# Mutating a minibinder against a Dinghuibacter response regulator

The target is a response regulator receiver domain-containing protein from Dinghuibacter.

Target sequence: MQNKIQIAIIDDDKIFQLITNKTLNTIDLVGHIWQFYNGEEALMYLQDHAAQPDALPDIILLDINMPVVDGWTFLKDYFPLHSQLSKPISIHMVSSSIDPKDIERATGTPLVQEYIIKPITKDKILDVIRQKMEQLEA

Starting binder sequence: QKRRDYYVPAYLIDDKGNVHRFDTLEEFYEEADKIAEEYIEREGFGDRETELKEDAIEILDELYDMVEPGQPYVITVNEIYRIIRFLAAQ

Predicted structure:
Amino acid sequence: MQNKIQIAIIDDDKIFQLITNKTLNTIDLVGHIWQFYNGEEALMYLQDHAAQPDALPDIILLDINMPVVDGWTFLKDYFPLHSQLSKPISIHMVSSSIDPKDIERATGTPLVQEYIIKPITKDKILDVIRQKMEQLEA
Amino acid sequence: QKRRDYYVPAYLIDDKGNVHRFDTLEEFYEEADKIAEEYIEREGFGDRETELKEDAIEILDELYDMVEPGQPYVITVNEIYRIIRFLAAQ
Repeated sequence: MQNKIQIAIIDDDKIFQLITNKTLNTIDLVGHIWQFYNGEEALMYLQDHAAQPDALPDIILLDINMPVVDGWTFLKDYFPLHSQLSKPISIHMVSSSIDPKDIERATGTPLVQEYIIKPITKDKILDVIRQKMEQLEA
Repeated sequence: QKRRDYYVPAYLIDDKGNVHRFDTLEEFYEEADKIAEEYIEREGFGDRETELKEDAIEILDELYDMVEPGQPYVITVNEIYRIIRFLAAQ
């Protein structure tokens, strides 16, 4: 049984990255934290480690608005990759966008677990982690 | 990782778009501290003021260390507000 939840943050926003990492480091249930500042960097990493479950995140916190490869382009390229991964990864979109079109699009995307409007609270992070742990135990 | 041994110029962009340059990082942090304090009181986080100000300066200091070679350190008033909002949510 897995003792700790591994988390990746995919977001070009350095402020969000620093503060979210600080909060994650206060949570005993959190193992390794990957910080990716663009979608291309994250996709290359996941491809390179697809067969190594201990090198993969359990949860991805994914931003929408990023340069080069935005969150939607990430999801498009992630879709053919996800079936090759050695464990299931839960994607939670975390965005400043309150645009109903973004929310509706996320709801219609099967690989996206939920859409969270920034800022993300510690309580919400704990809920995300608990939800993943329940999934892994089922 | 060890900090650079030279000063990177610090700039604050206020809510009107005016650019303010600081001779030292200490002077920049003094101004950022005032901006944070005013925002913290305005938003009703006053009972956490000391914690939020200290954490905000820490975040600004980490951002300073992330500045790419040859680039200035540029912070907007709105970025200070975002730092406080994100910290307060924790």

All structures and changes in binding here are computed predictions, not measurements.

## L63Y and L87V

Relative to the starting design, L63Y with L87V makes the predicted interaction much weaker. The binder's Leu63, on helix 2, rests against the target's Lys14, Ile15 and Leu18, but tyrosine loses Leu18. On helix 3, shortening binder Leu87 to valine gives up target Ile19.

The binder shifts, and its Glu62 replaces Asp55 and Glu58 as the salt-bridge partner of target Lys22. Adding bulk to one helix while trimming the other probably spoils the fit. The starting design remains the current lead.

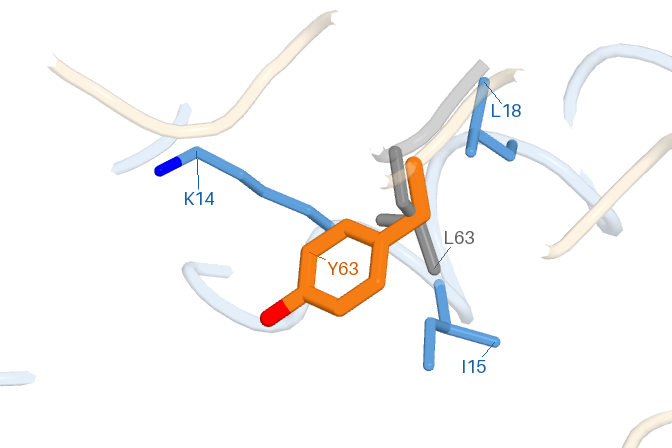
L63Y beside target Lys14, Ile15 and Leu18, with the old side chain gray, the new one orange and target residues blue. Here and below, any dashes link polar atoms that lie close in one sampled model; the description keeps to bonds found in a majority of the models.

## L63M and A89G

The predicted affinity conferred by L63M and A89G trails far behind that of the current lead. Methionine keeps target Ile15 but loses Lys14 and Leu18, while binder Met66 parts from target Tyr37. Near the end of helix 3, glycine lacks the methyl group with which binder Ala89 meets target Pro119. Both mutations thin the nonpolar contact, so either could be responsible, and neither is kept.

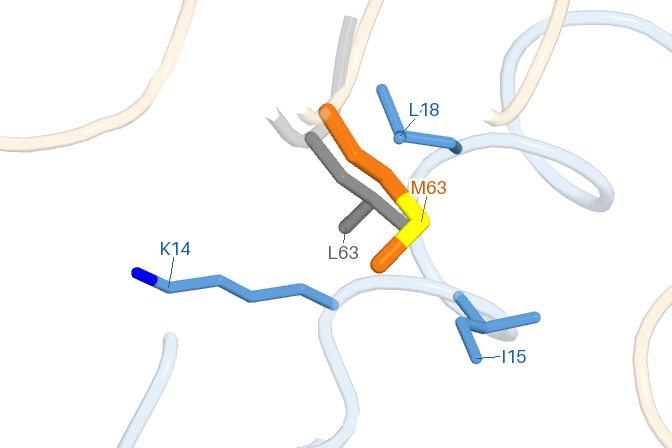
L63M with target Lys14, Ile15 and Leu18.

## R82Y and A89Y

With R82Y and A89Y, the modelled complex stays about as strong as before. On binder helix 3, Tyr82 exchanges arginine's salt bridge to target Asp13 for a hydrogen bond and still touches Ile15. Binder Tyr89 retains target Pro119, adds Thr121 and forms a backbone-to-backbone hydrogen bond with Lys122. Meanwhile, binder Phe86 trades target Ile15 for Ile120. Gains and losses may cancel, and the current lead stands.

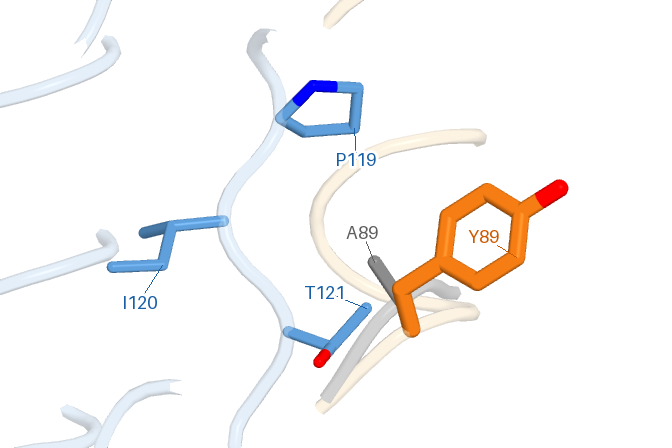
A89Y with target Pro119, Ile120 and Thr121.

## E62F, E79K and Q90G

Once E62F, E79K and Q90G are made, the predicted interaction is severely undermined. This mutant cannot be placed reliably on the target, so only the old contacts offer clues. Binder Glu62 lies against target Leu18, and binder Glu79 against Ile15. The binder's terminal Gln90 touches target Ile19 and hydrogen-bonds to Thr23 and the backbone of Ile120. Losing that side chain is plausibly costly, though its effect cannot be separated from the others. All three mutations are dropped.

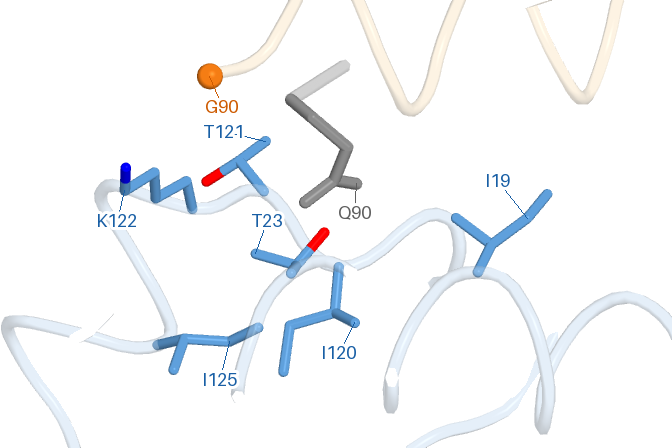
Q90G with target Ile19, Thr23, Ile120, Thr121, Lys122 and Ile125.

## E62G and F86L

Relative to the current lead, E62G with F86L makes the predicted interaction stronger. On binder helix 2, Gly62 only grazes target Leu18. On helix 3, binder Phe86 spans the target's Ile15, Phe16, Ile19, Lys118 and Pro119, whereas leucine keeps just Ile19. Binder Glu58 now also lies against its salt-bridge partner, target Lys22.

These mostly reduced contacts do not explain the gain. Smaller side chains might let the helices settle more comfortably, but neither mutation is tested alone. Both are carried forward in the new lead.

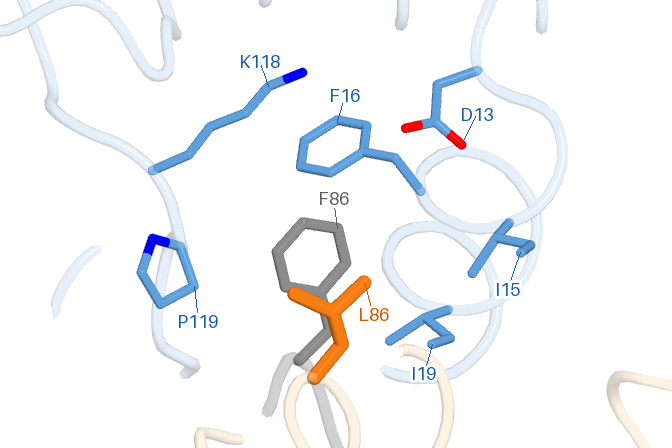
F86L with target Asp13, Ile15, Phe16, Ile19, Lys118 and Pro119.

## E58R, L63M and L87E

The computed affinity conferred by E58R, L63M and L87E falls far short of the current lead's. Binder Arg58 loses glutamate's salt bridge to target Lys22 and finds no stable partner, and binder Met63 loses target Lys14. Binder Glu87 stays on target Ile19 and makes its own salt bridge to Lys22, yet this does not rescue the mutant. A positive charge near lysine and a carboxylate beside isoleucine are both plausible penalties. The lead is unchanged.

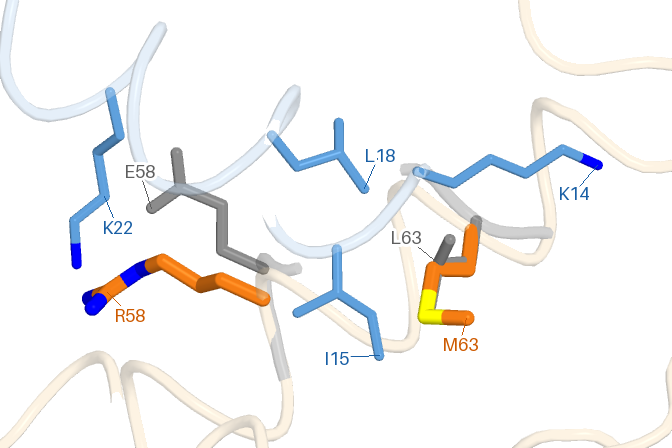
L63M and E58R with target Lys14, Ile15, Leu18 and Lys22.

## L63I, I83M and Q90L

Owing to L63I, I83M and Q90L, the modelled complex weakens. Isoleucine branches closer to the backbone than leucine, which may be why binder Ile63 loses target Lys14 and only brushes Ile15 and Leu18. On helix 3, binder Met83 preserves the contact with target Ile15. Binder Leu90 touches target Thr23 but, having no side-chain amide, forfeits the hydrogen bonds to Thr23 and Ile120. The mutant is set aside.

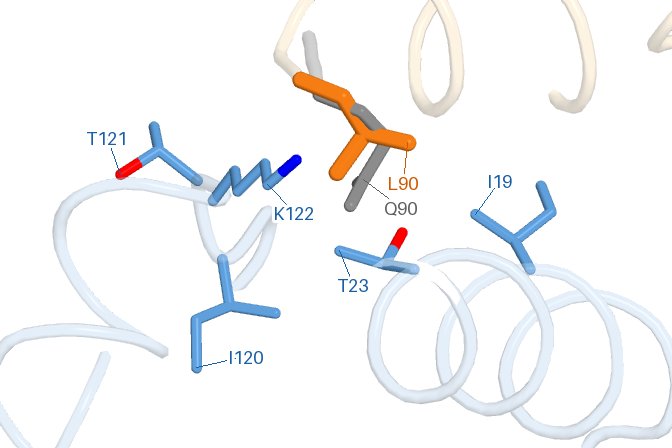
Q90L with target Ile19, Thr23, Ile120, Thr121 and Lys122.

## D55L, E58R and R82K

Once D55L, E58R and R82K are made, the predicted interaction is badly undermined. Binder Lys82 maintains the salt bridge to target Asp13 and touches Ile15, so the likelier trouble is on helix 2. There, binder Leu55 still meets target Lys22 but cannot pair with its charge, and binder Arg58 disengages. Stripping this lysine of its acidic partners probably accounts for much of the loss. None of these mutations is kept.

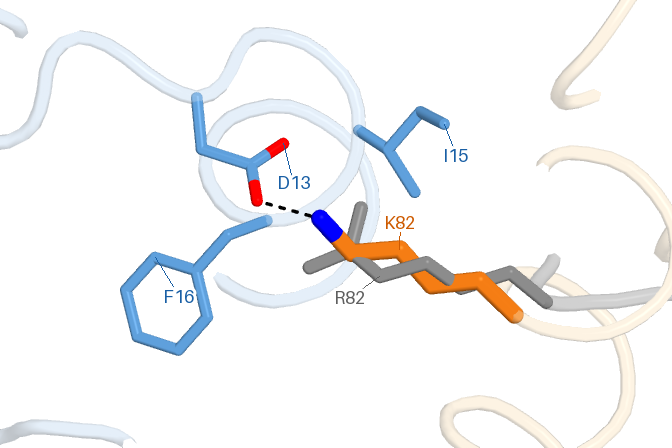
R82K with target Asp13, Ile15 and Phe16.

## I59Y and I83R

Relative to the current lead, I59Y with I83R makes the computed interaction far weaker, and no dependable binding arrangement emerges. In the lead, Ile59 on binder helix 2 sits against target Leu18 and Ile19, and binder Ile83 against target Ile15. This nonpolar patch may have neither room for a tyrosine ring nor a way to offset arginine's charge. Both isoleucines stay.

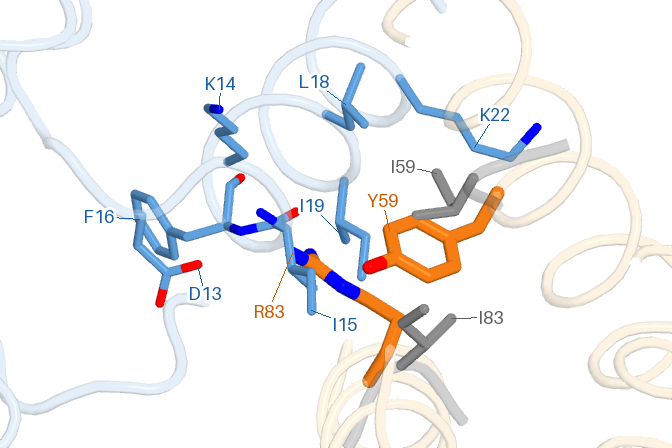
I59Y and I83R, overlaid on the earlier design's pose, with target Asp13, Lys14, Ile15, Phe16, Leu18, Ile19 and Lys22.

## I59L and Q90W

The expected affinity conferred by I59L and Q90W trails the current lead's by a wide margin. Binder Leu59 keeps target Leu18 and Ile19, although binder Glu58 fits less closely against target Lys22. Binder Trp90 spreads across the target's Ile19, Thr20, Thr23, Ile120, Thr121, Lys122 and Ile125, but loses glutamine's hydrogen bonds. Broader contact may be a poor substitute for those bonds, or leucine's shape may suit position 59 less well. The lead stands.

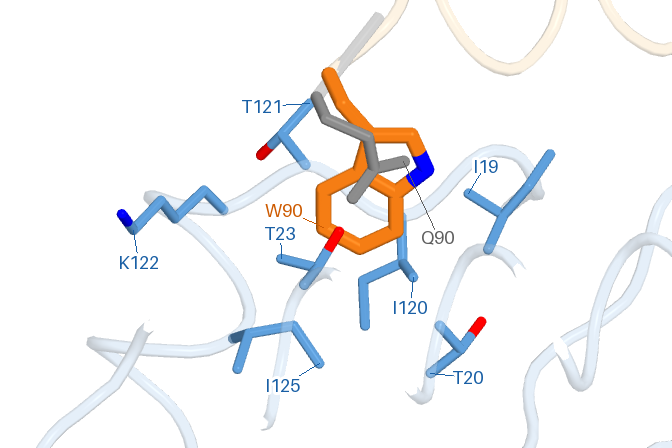
Q90W with target Ile19, Thr20, Thr23, Ile120, Thr121, Lys122 and Ile125.

## L63M and E79D

Owing to L63M and E79D, the complex is predicted to weaken. On helix 3, binder Asp79 retains glutamate's charge and its contact with target Ile15. Binder Met63 reaches target Ile15 and Leu18 but again misses Lys14. Tyrosine and isoleucine lose that contact too, suggesting that leucine's shape fits best, although each replacement comes with other mutations. Neither change is adopted.

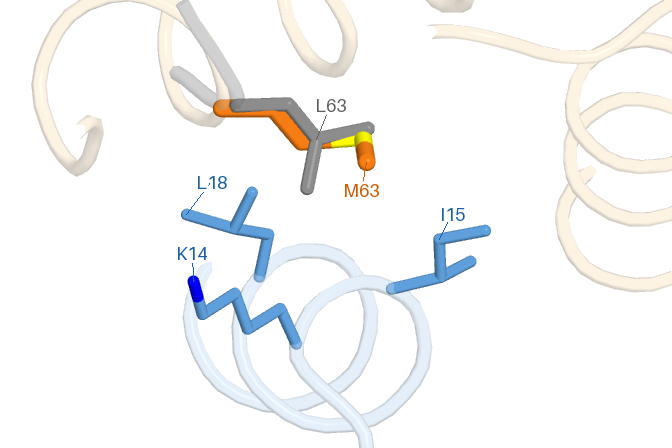
L63M beside target Lys14, Ile15 and Leu18.

## E58Q and I59Y

Once E58Q and I59Y are made, the modelled interaction is greatly undermined, leaving the binder's placement uncertain. Glutamine resembles binder Glu58 in size but lacks the charge that pairs with target Lys22. Tyrosine at binder position 59 may crowd target Leu18 and Ile19, which would fit the similar result of the earlier I59Y mutant. The current lead is retained.

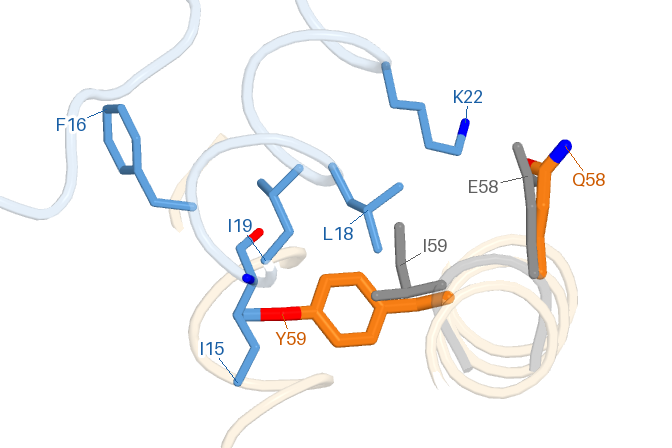
I59Y and E58Q with target Ile15, Phe16, Leu18, Ile19 and Lys22.

## L87F and A89L

Relative to the current lead, L87F with A89L makes the predicted interaction weaker. Binder Phe87 keeps target Ile19 and extends to Lys22, against which binder Asp55 now sits less closely. Binder Leu89 leaves target Pro119 and only skims Thr121. Next door, binder Gln90 loses target Ile19 and its hydrogen bond to the Ile120 backbone. The added bulk seems to disturb neighboring contacts, and both mutations are discarded.

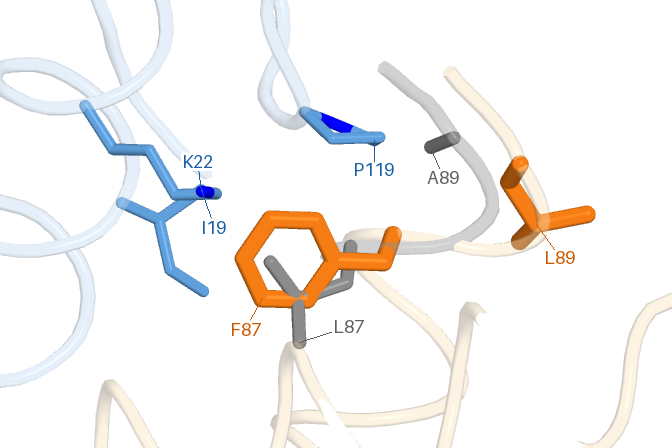
L87F and A89L with target Ile19, Lys22 and Pro119.

## K16E, Y29E and R82Y

The predicted affinity conferred by K16E, Y29E and R82Y roughly equals that of the current lead. Binder positions 16, in a loop, and 29, on helix 1, make no lasting target contact before or after. Binder Tyr82 replaces the salt bridge to target Asp13 with a hydrogen bond and lies against Asp13 and Ile15. This looks like an even trade of charge pairing for surface contact, and the lead does not change.

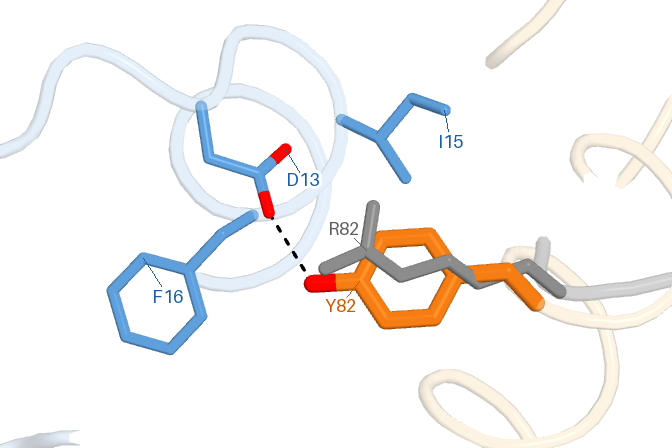
R82Y with target Asp13, Ile15 and Phe16.

## Y29E, N78K and R82Y

With Y29E, N78K and R82Y, the computed complex holds together about as well as before. Neither binder position 29 nor position 78, on helix 3, engages the target steadily, while Tyr82 again meets target Asp13 and Ile15. Binder Leu86 gains target Phe16, and binder Gln90 gains a hydrogen bond to target Thr20 but leaves Ile19. Binder Glu58 also sits less closely against target Lys22. These shifts appear to balance, and the mutant is not adopted.

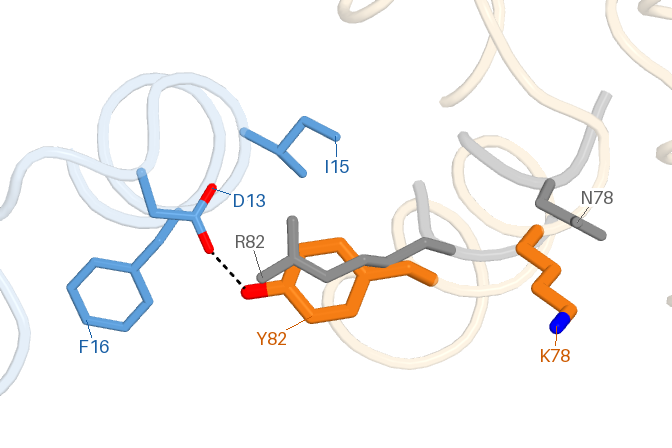
R82Y and N78K with target Asp13, Ile15 and Phe16.

## I59Q, M66E and R82N

Once I59Q, M66E and R82N are made, the predicted interaction is sharply undermined, with no trustworthy bound structure to inspect. In the lead, binder Ile59 covers target Leu18 and Ile19, and Met66, further along binder helix 2, meets target Lys14, Leu18 and Tyr37. Polar replacements would probably shed water here for little return. Asparagine at binder position 82 also cannot form a salt bridge with target Asp13. All three are dropped.

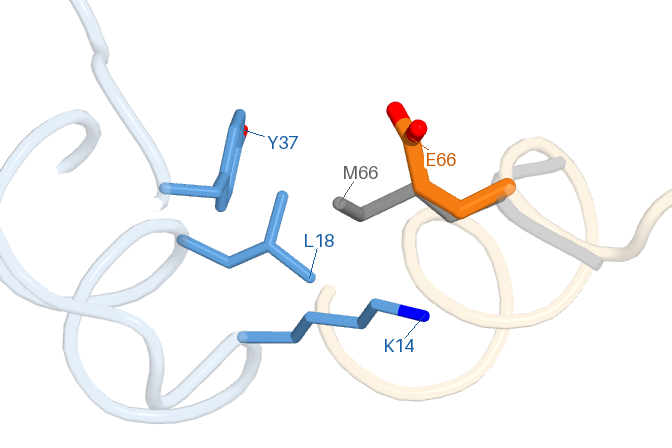
M66E, overlaid on the earlier design's pose, with target Lys14, Leu18 and Tyr37.

## E43Q, P72E and R82Y

Relative to the current lead, E43Q, P72E and R82Y make the predicted interaction stronger. In place of arginine's salt bridge, binder Tyr82 hydrogen-bonds to target Asp13 and rests against Asp13 and Ile15, while binder Leu86 gains target Phe16. Binder positions 43, on helix 1, and 72, in a loop, have no persistent target contact in either form.

The same new contacts appear in the Y29E, N78K and R82Y mutant without benefit, so they do not explain this result alone. Effects on the binder's fold or charge distribution are possible. All three mutations are carried forward in the new lead.

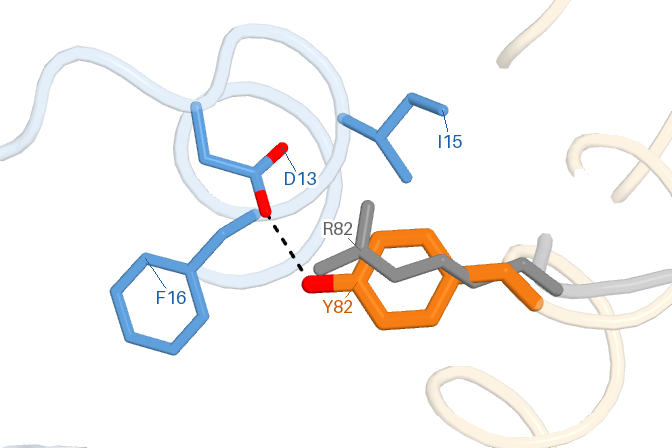
R82Y beside target Asp13, Ile15 and Phe16.

## E58S and I83V

The expected affinity conferred by E58S and I83V lags far behind that of the current lead, and the mutant has no well-defined position on the target. Serine lacks the charge and reach that link binder Glu58 to target Lys22. Valine, a carbon smaller than binder Ile83, may leave a gap beside target Ile15. Either could matter, and neither is kept.

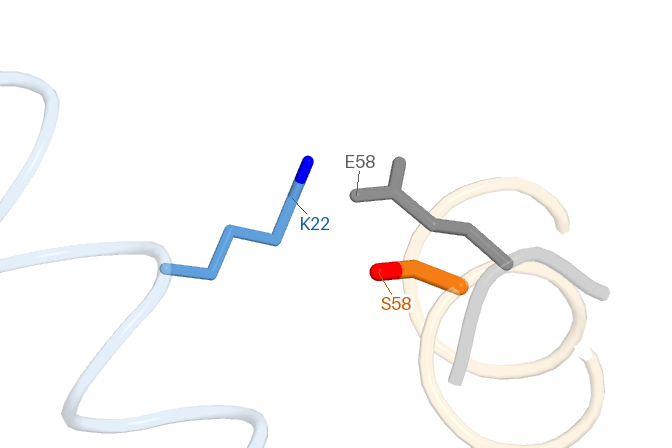
E58S, overlaid on the earlier design's pose, with target Lys22.

## The final design

The best design overall carries E43Q, E62G, P72E, R82Y and F86L. It is predicted to bind far better than the starting design, and its interface is modelled with confidence.

Final binder sequence: QKRRDYYVPAYLIDDKGNVHRFDTLEEFYEEADKIAEEYIERQGFGDRETELKEDAIEILDGLYDMVEPGQEYVITVNEIYYIIRLLAAQ

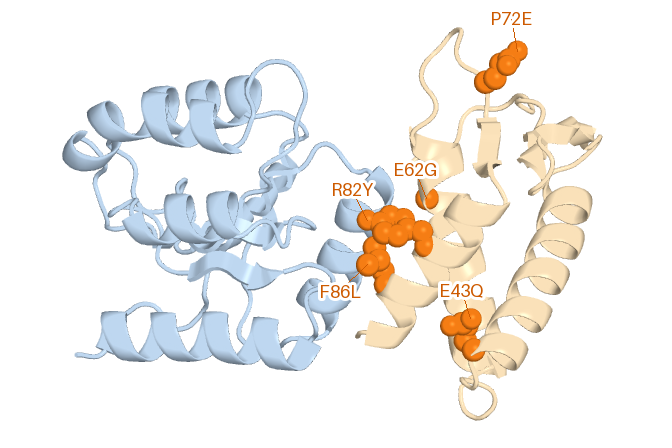
The whole final complex, with the target pale blue, the binder pale orange and side chains that differ from the start as orange spheres.

## What this target wants from a binder

The predictions favor closely fitting, medium-sized nonpolar side chains against the target's Ile15, Phe16, Leu18 and Ile19. The binder supplies Ile59, Leu63 and Met66 from helix 2, and Ile83, Leu86 and Leu87 from helix 3, with Ala89 meeting target Pro119.

Around this patch, they favor acidic residues at binder positions 55 and 58 for target Lys22, and glutamine at position 90 to hydrogen-bond with target Thr23 and the Ile120 backbone. Binder position 82 accepts arginine or tyrosine as a partner for target Asp13, and position 62 tolerates glycine alongside F86L.

The predictions argue against removing or reversing the charges facing target Lys22, putting bulky or polar residues in the nonpolar center, and replacing binder Leu63 or Gln90. Because every mutant combines mutations, these preferences are inferred from recurring patterns, in which matched shape and chemistry appear to matter more than the extent of contact.